User: The target is a PadR N-terminal domain-containing transcription regulator from Ascidiaceihabitans: MQHVKLSDRELKVLLAILRCGADAYGPRIGQKLEEHTGERLSLGALHSALERLEDRGLVGSHMGEATAVRGGRRKRMYEVKAEGQIAVQHAVSVIGRMAQGVVSPLDEVSEGGAI
The starting design is a 94-residue minibinder: SEEEEVQRIARRAIRQLQGTFAEMERIARRLGDEELLLQALRYNNTAGRFIRRLRAARTWRQLREIEREAAVAAGIRQRQYLRALRAAIRRQAQ

Computed backbone of the complex, before any changes:
């Protein structure tokens, strides 16, 4: 089985979409990305990443509900598709395996200290 | 009206879906388990699809269909999360 390769930016954007849940529109995705990584992408860079992910079949999008509230334009909502979730799972697993023994979790440090 | 009553129940269902994710995330962060957190995020992605449909629901038929579909899809994600939770607890005990 071929594994989808993700750039660092693509992985982070996919994870940000997953964190947004029901409210995964561009500005919100960017907010979650900055909140959790400290990285602020321009709207252009974010839209380029989202378009690439959609072209690769990792993300889907649709127009959200128009709201009755105050300038409520419909927003383009994103969701991670099955292939995108598989790609994220694989990338996280690879990173976890590479980090083993190099980066110590708190529990492992505590256990080692108990000696 | 029907719309008002449907939306009242839909908003309750939305809060339940959101609350389930918040609990899943809180547990995953407490355990420091990345695999468990990823399963919580997968649940959130699935729940988000249904939350958006619940926000748009106006009839009892729409609500029934959404809830029926959500029970199946969210159930699968919850089972996957619970499996990951059991594995995470075993790792903490070692």
């Amino acid at each position: 089985m071929q594994h989808v390769k993700l750039s660092d930016r693509e992985l982070k954007v996919l994870l940000a979409i997953l964190r947004c849940g029901a409210d995964a529109y561009g500005p919100r995705i960017g907010q979650k990305l900055e909140e959790h990584t400290g990285e602020r992408l321009s709207l252009g860079a974010l839209h380029s990443a989202l378009e690439r992910l959609e072209d690769r079949g990792l993300v889907g999008s649709h127009m959200g509900e128009a709201t009755a509230v105050r300038g409520g334009r419909r927003k383009r909502m994103y969701e991670v598709k099955a292939e995108g979730q598989i790609a994220v799972q694989h990338a996280v697993s690879v990173i976890g395996r590479m980090a083993q023994g190099v980066v110590s979790p708190l529990d492992e440090v505590s256990e080692g200290g108990a000696i | 009206s029907e719309e008002e009553e449907v939306q009242r129940i839909a908003r309750r269902a939305i809060r339940q879906l959101q609350g389930t994710f918040a609990e899943m995330e809180r547990i995953a962060r407490r355990l420091g388990d990345e695999e468990l957190l990823l399963q919580a995020l997968r649940y959130n992605n699935t729940a988000g699809r249904f939350i958006r449909r619940l926000r748009a629901a106006r009839t009892w038929r729409q609500l029934r269909e959404i809830e029926r579909e959500a029970a199946v899809a969210a159930g699968i994600r919850q089972r996957q999360y619970l499996r990951a939770l059991r594995a995470a607890i075993r790792r903490q005990a070692q």
Where do they meet?

Reply: The binder's second helix lies across target residues Leu18 to Asp23, a strand carrying Glu79 and Val80, and a helix carrying Gln85 and Gln89. All structures and outcomes here are computed, not measured. Each trial mutates the template, meaning the best binder so far.

User: What does Gly48→Val do?

Reply: It is strongly disfavored by the calculation. Gly48, in the second helix, just brushes the target's Gly21 and Ala22. The valine variant has no reliable placement, plausibly because this loop leaves no room for a branched side chain.

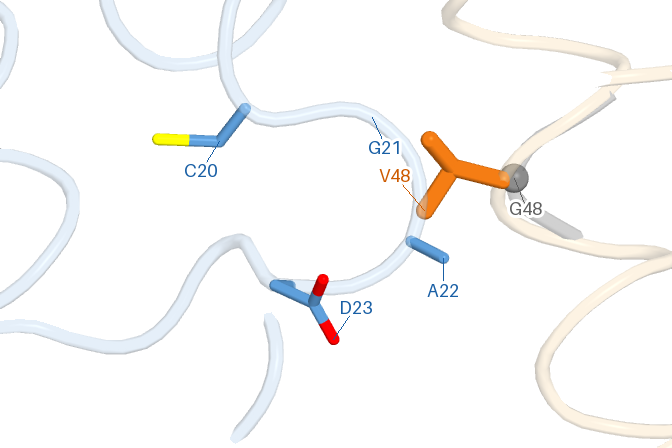
Gly48→Val overlaid on the template's pose, with the old residue gray, the new one orange and target residues Cys20 to Asp23 blue. Dashes in these pictures mark polar contacts in a single prediction; a bond that most other predictions lack is treated as absent in the text.

User: And Gly48→Leu?

Reply: It is far inferior by the score. Leucine branches farther from the backbone than valine, yet again no dependable complex emerges. Both results suggest that glycine's small size lets the helix approach the target loop.

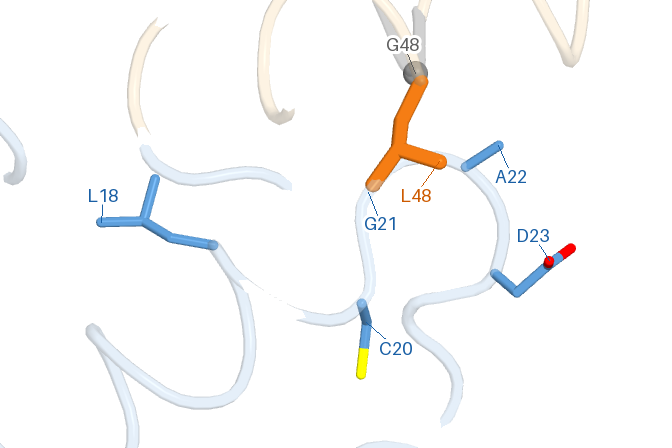
Gly48→Leu overlaid on the template's pose, near target Leu18, Gly21 and Ala22.

User: What about Asn44→Leu?

Reply: The calculation heavily disfavors it. Asn44 hydrogen-bonds to the backbone of target Leu18 and Arg19. Leucine is similar in size but cannot make those bonds, which may be why the binder's position becomes uncertain.

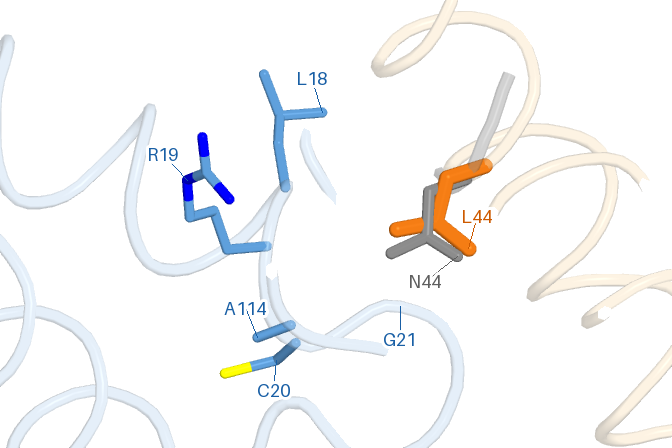
Asn44→Leu beside target residues Leu18 to Gly21.

User: How do Glu34→Leu, Leu41→Phe and Asn45→Arg fare together?

Reply: They are far inferior by the score. In the template, Glu34 grazes target Val92, Leu41 rests against target Leu18 and Arg19, and Asn45 touches Leu18 while hydrogen-bonding to the target's Val80 backbone. The variant has no trustworthy pose. Crowding is possible, but no single mutation can be blamed.

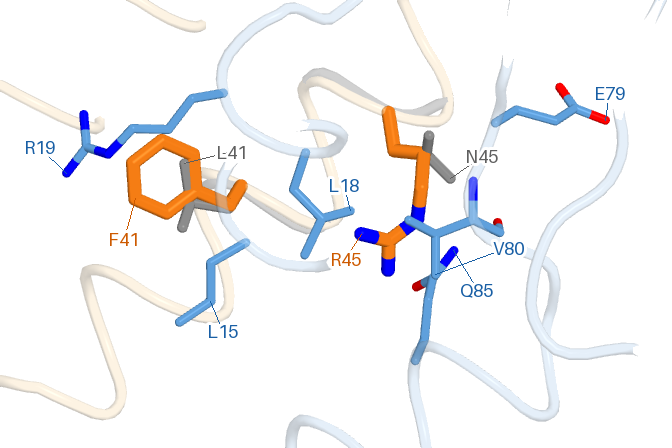
Asn45→Arg and Leu41→Phe overlaid on the template's pose, near target Leu18, Arg19 and Val80.

User: What happens with Leu41→Ala alone?

Reply: It is strongly disfavored, with no convincing docked arrangement. Alanine's methyl group is probably too short to replace leucine's nonpolar contact with target Leu18 and Arg19.

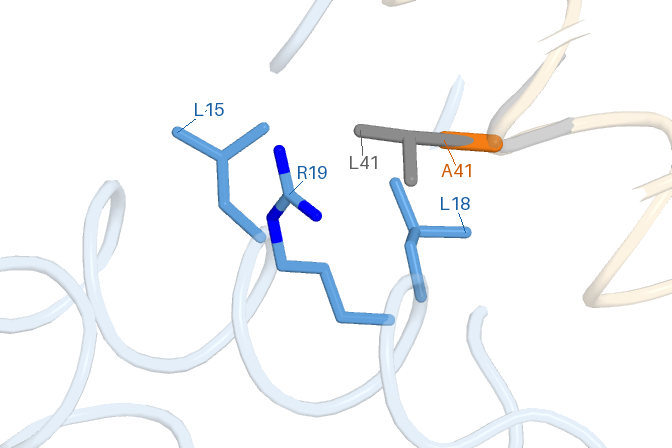
Leu41→Ala overlaid on the template's pose, near target Leu15, Leu18 and Arg19.

User: And Glu25→Asp, Leu38→Glu and Arg42→Lys?

Reply: This trial is far inferior by the score. Glu25, in the first helix, forms a salt bridge with target Arg19, Leu38 leans on target Gln89, and Arg42 hydrogen-bonds to target Gln85. The variant cannot be placed reliably. Shorter charged side chains or a new charge at a packing position could each contribute.

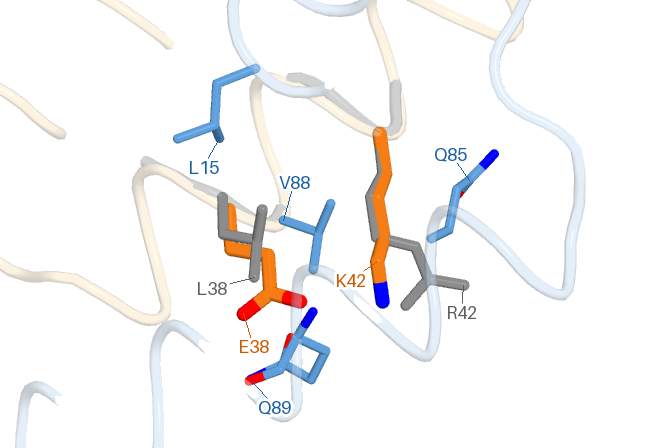
Arg42→Lys and Leu38→Glu overlaid on the template's pose, near target Gln85, Val88 and Gln89.

User: What does Asn45→Gln do?

Reply: It is strongly favored by the calculation and joins the template. Gln45 keeps the contact with target Leu18 and the hydrogen bond to the Val80 backbone, while adding packing against Glu79 and Val80. Its extra methylene seems to improve the fit while preserving the amide. Meanwhile, binder Arg52 switches its salt bridge from target Glu79 to Glu65 and loses its hydrogen bond to the Gly21 backbone.

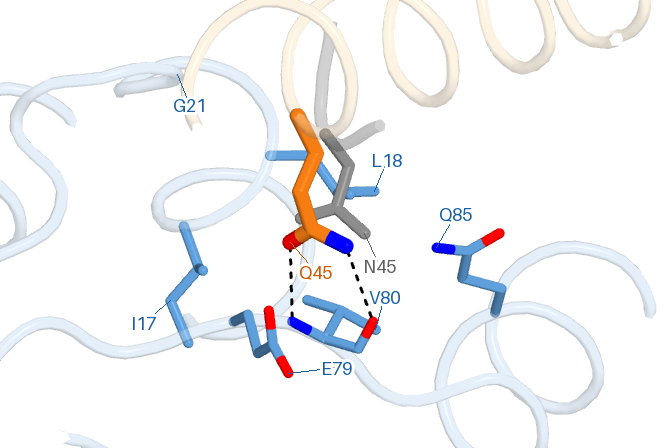
Asn45→Gln beside target Leu18, Glu79 and Val80.

User: What about Arg49→Asn?

Reply: It is far inferior to the new template by the score. Arg49 forms a salt bridge with target Glu79 there. Short, neutral asparagine cannot supply that pairing, which may explain why no reliable pose is found.

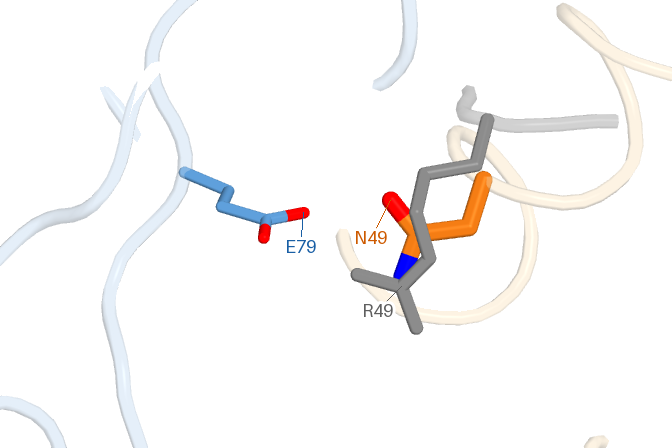
Arg49→Asn beside target Glu79.

User: How about Leu38→Val, Asn44→Thr and Arg58→Gln?

Reply: The calculation strongly disfavors the set and leaves its placement unresolved. In the template, Leu38 lies against target Gln89 and Val92, Asn44 bonds to the target backbone, and Arg58, in a loop, skims target Thr67. Valine and threonine may reach their partners poorly and suit a helix less well, but the effects are not separated.

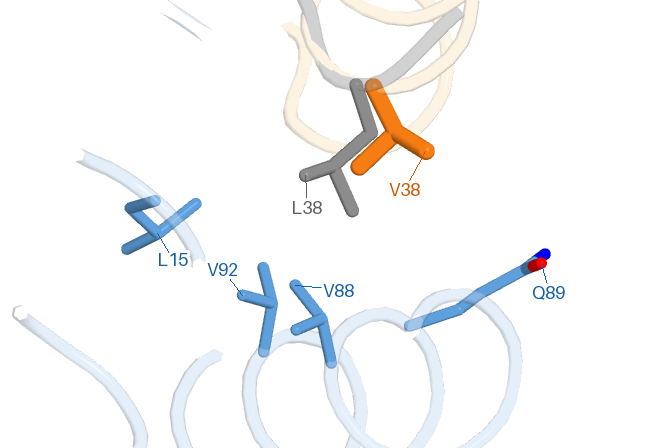
Leu38→Val overlaid on the template's pose, near target Val88, Gln89 and Val92.

User: And Arg29→His, Gln45→Tyr and Arg53→Tyr?

Reply: Together they are far inferior by the score. His29 removes a positive charge near target Arg19, and Tyr53 gives up a faint contact with target Glu65. Tyr45 retains the hydrogen bond to target Val80 and packing on Leu18 and Glu79, but no longer packs against Val80. Elsewhere, binder Arg52 loses its contacts with target Glu65 and Met77, and binder Arg42 its packing against Gln85. These losses may outweigh any relief from repulsion.

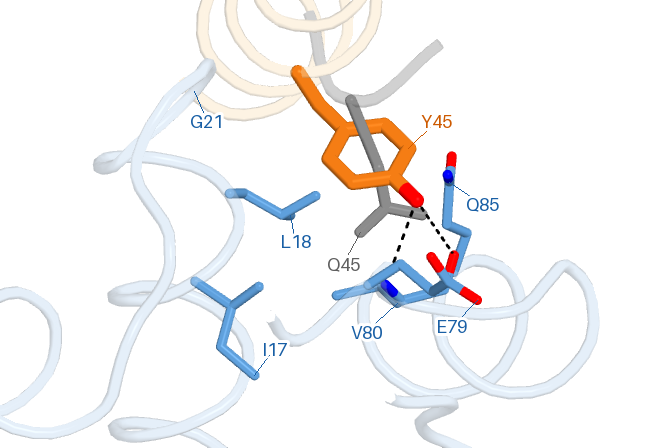
Gln45→Tyr beside target Leu18, Glu79 and Val80.

User: What happens with Arg52→Ser?

Reply: It is disfavored, though less severely than the earlier setbacks. Arg52 hydrogen-bonds to the target's Ala22 backbone, lies against Ala22 and Met77, and pairs with Glu65. Serine only grazes Ala22 and Asp23, apparently lacking the reach and charge to span this patch.

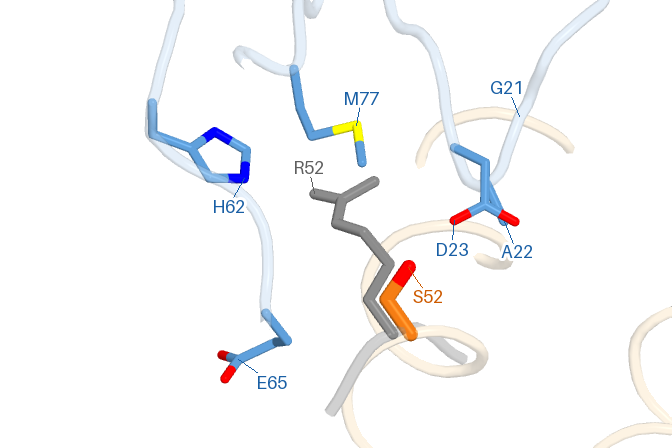
Arg52→Ser beside target Ala22, Asp23, Glu65 and Met77.

User: And Gln45→Phe?

Reply: By the score it is far inferior, and its pose is uncertain. Phenylalanine cannot reproduce glutamine's hydrogen bond to target Val80, and its rigid ring may fit poorly between Leu18 and Glu79.

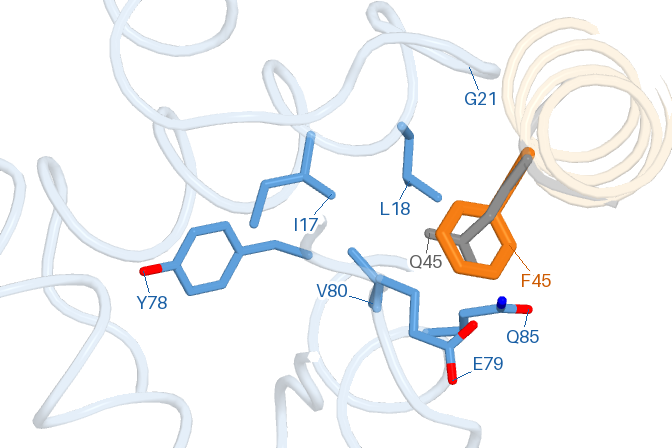
Gln45→Phe overlaid on the template's pose, near target Leu18, Glu79 and Val80.

User: How does Leu41→Arg fare?

Reply: The calculation heavily disfavors it and gives no dependable complex. Arginine would put a positive charge where leucine meets target Leu18 and the positive Arg19. Taken with alanine, this suggests that both size and nonpolar character matter here.

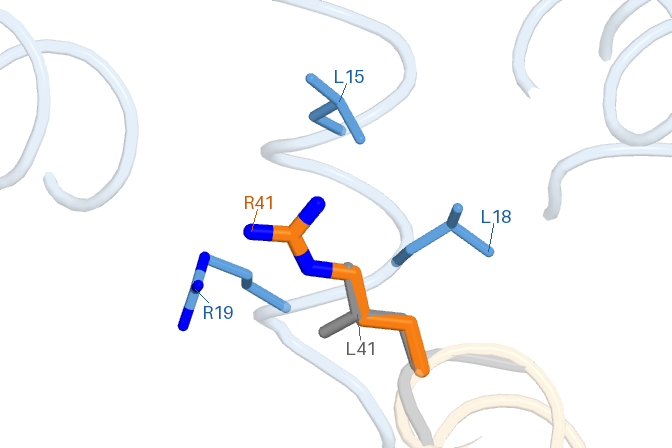
Leu41→Arg overlaid on the template's pose, near target Leu15, Leu18 and Arg19.

User: What about Asn44→Ser?

Reply: It is far inferior by the score, with no secure placement. Serine can form hydrogen bonds, but its short hydroxyl side chain probably cannot engage the backbone of target Leu18 and Arg19 as the amide does.

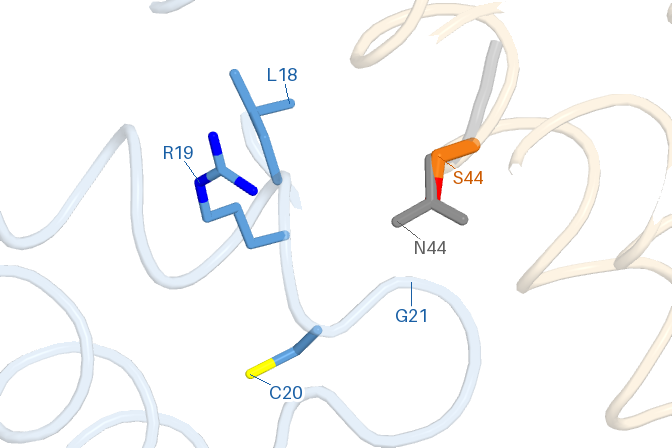
Asn44→Ser beside target residues Leu18 to Gly21.

User: And Arg29→Glu, Glu34→Pro and Ile76→Arg?

Reply: The calculation favors this combination, and all three enter the template. Arg29 sits near the like-charged target Arg19, so glutamate may relieve repulsion, although it makes no lasting contact. Pro34 touches target Val92 more lightly than Glu34 does, and position 76, in the third helix, has no consistent target contact before or after. The contacts do not establish which mutation helps.

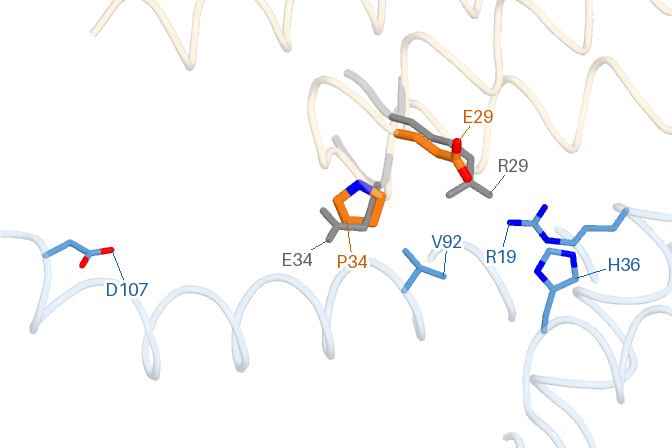
Arg29→Glu and Glu34→Pro with target Arg19, His36 and Val92.

User: What does Gln45→Leu do?

Reply: It is strongly disfavored by the calculation. Leucine loses the hydrogen bond to target Val80 and the packing around it, touching Gln85 instead as the binder shifts. Binder Glu29 gains bonds to target Arg19 and His36, but binder Glu35 loses those to Gln89 and Ser93. The amide at position 45 probably helps hold the helix in register.

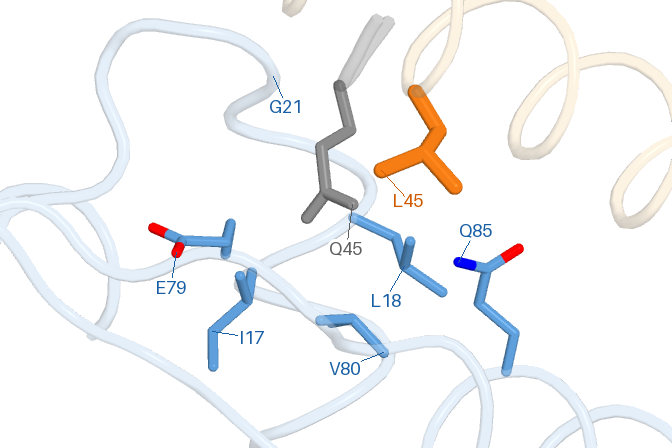
Gln45→Leu beside target Leu18, Val80 and Gln85.

User: Which design is best overall?

Reply: The one carrying Arg29→Glu, Glu34→Pro, Asn45→Gln and Ile76→Arg is far superior to the start by the score, with a confidently predicted interface. Its sequence is: SEEEEVQRIARRAIRQLQGTFAEMERIAERLGDPELLLQALRYNQTAGRFIRRLRAARTWRQLREIEREAAVAAGRRQRQYLRALRAAIRRQAQ

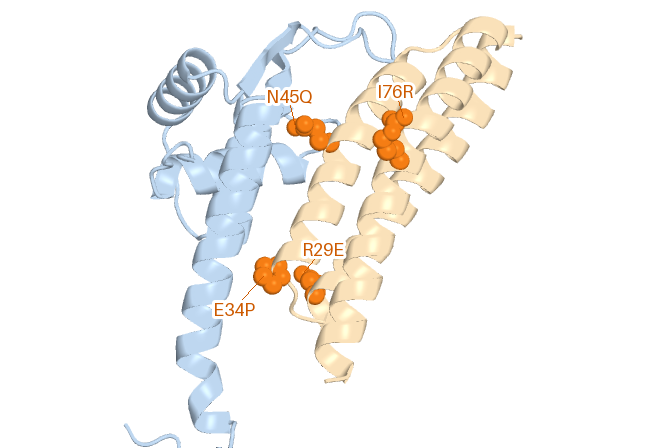
The final complex, with the target pale blue, the binder pale orange and side chains that differ from the start as orange spheres.

User: What does this target want from a binder?

Reply: The predictions favor a helix that presents amides to the target backbone: Asn44 for Leu18 and Arg19, and the longer Gln45 for Val80. They also favor tiny Gly48 against the target loop, nonpolar Leu41 on Leu18 and Arg19, and long, positive Arg49 and Arg52 facing target Glu79 and Glu65.

Other modelled contacts are not tested individually. Binder Leu38 packs against target Val88, Gln89 and Val92, while binder Glu35 and Arg42 hydrogen-bond to that same helix. Binder Glu25 and Arg55 pair with target Arg19 and Asp23, respectively.

The predictions argue against bulk at binder position 48, losing the amides at 44 or 45, a small or positive residue at 41, and short, neutral residues at 49 or 52. More tentatively, they favor keeping positive charge away from target Arg19.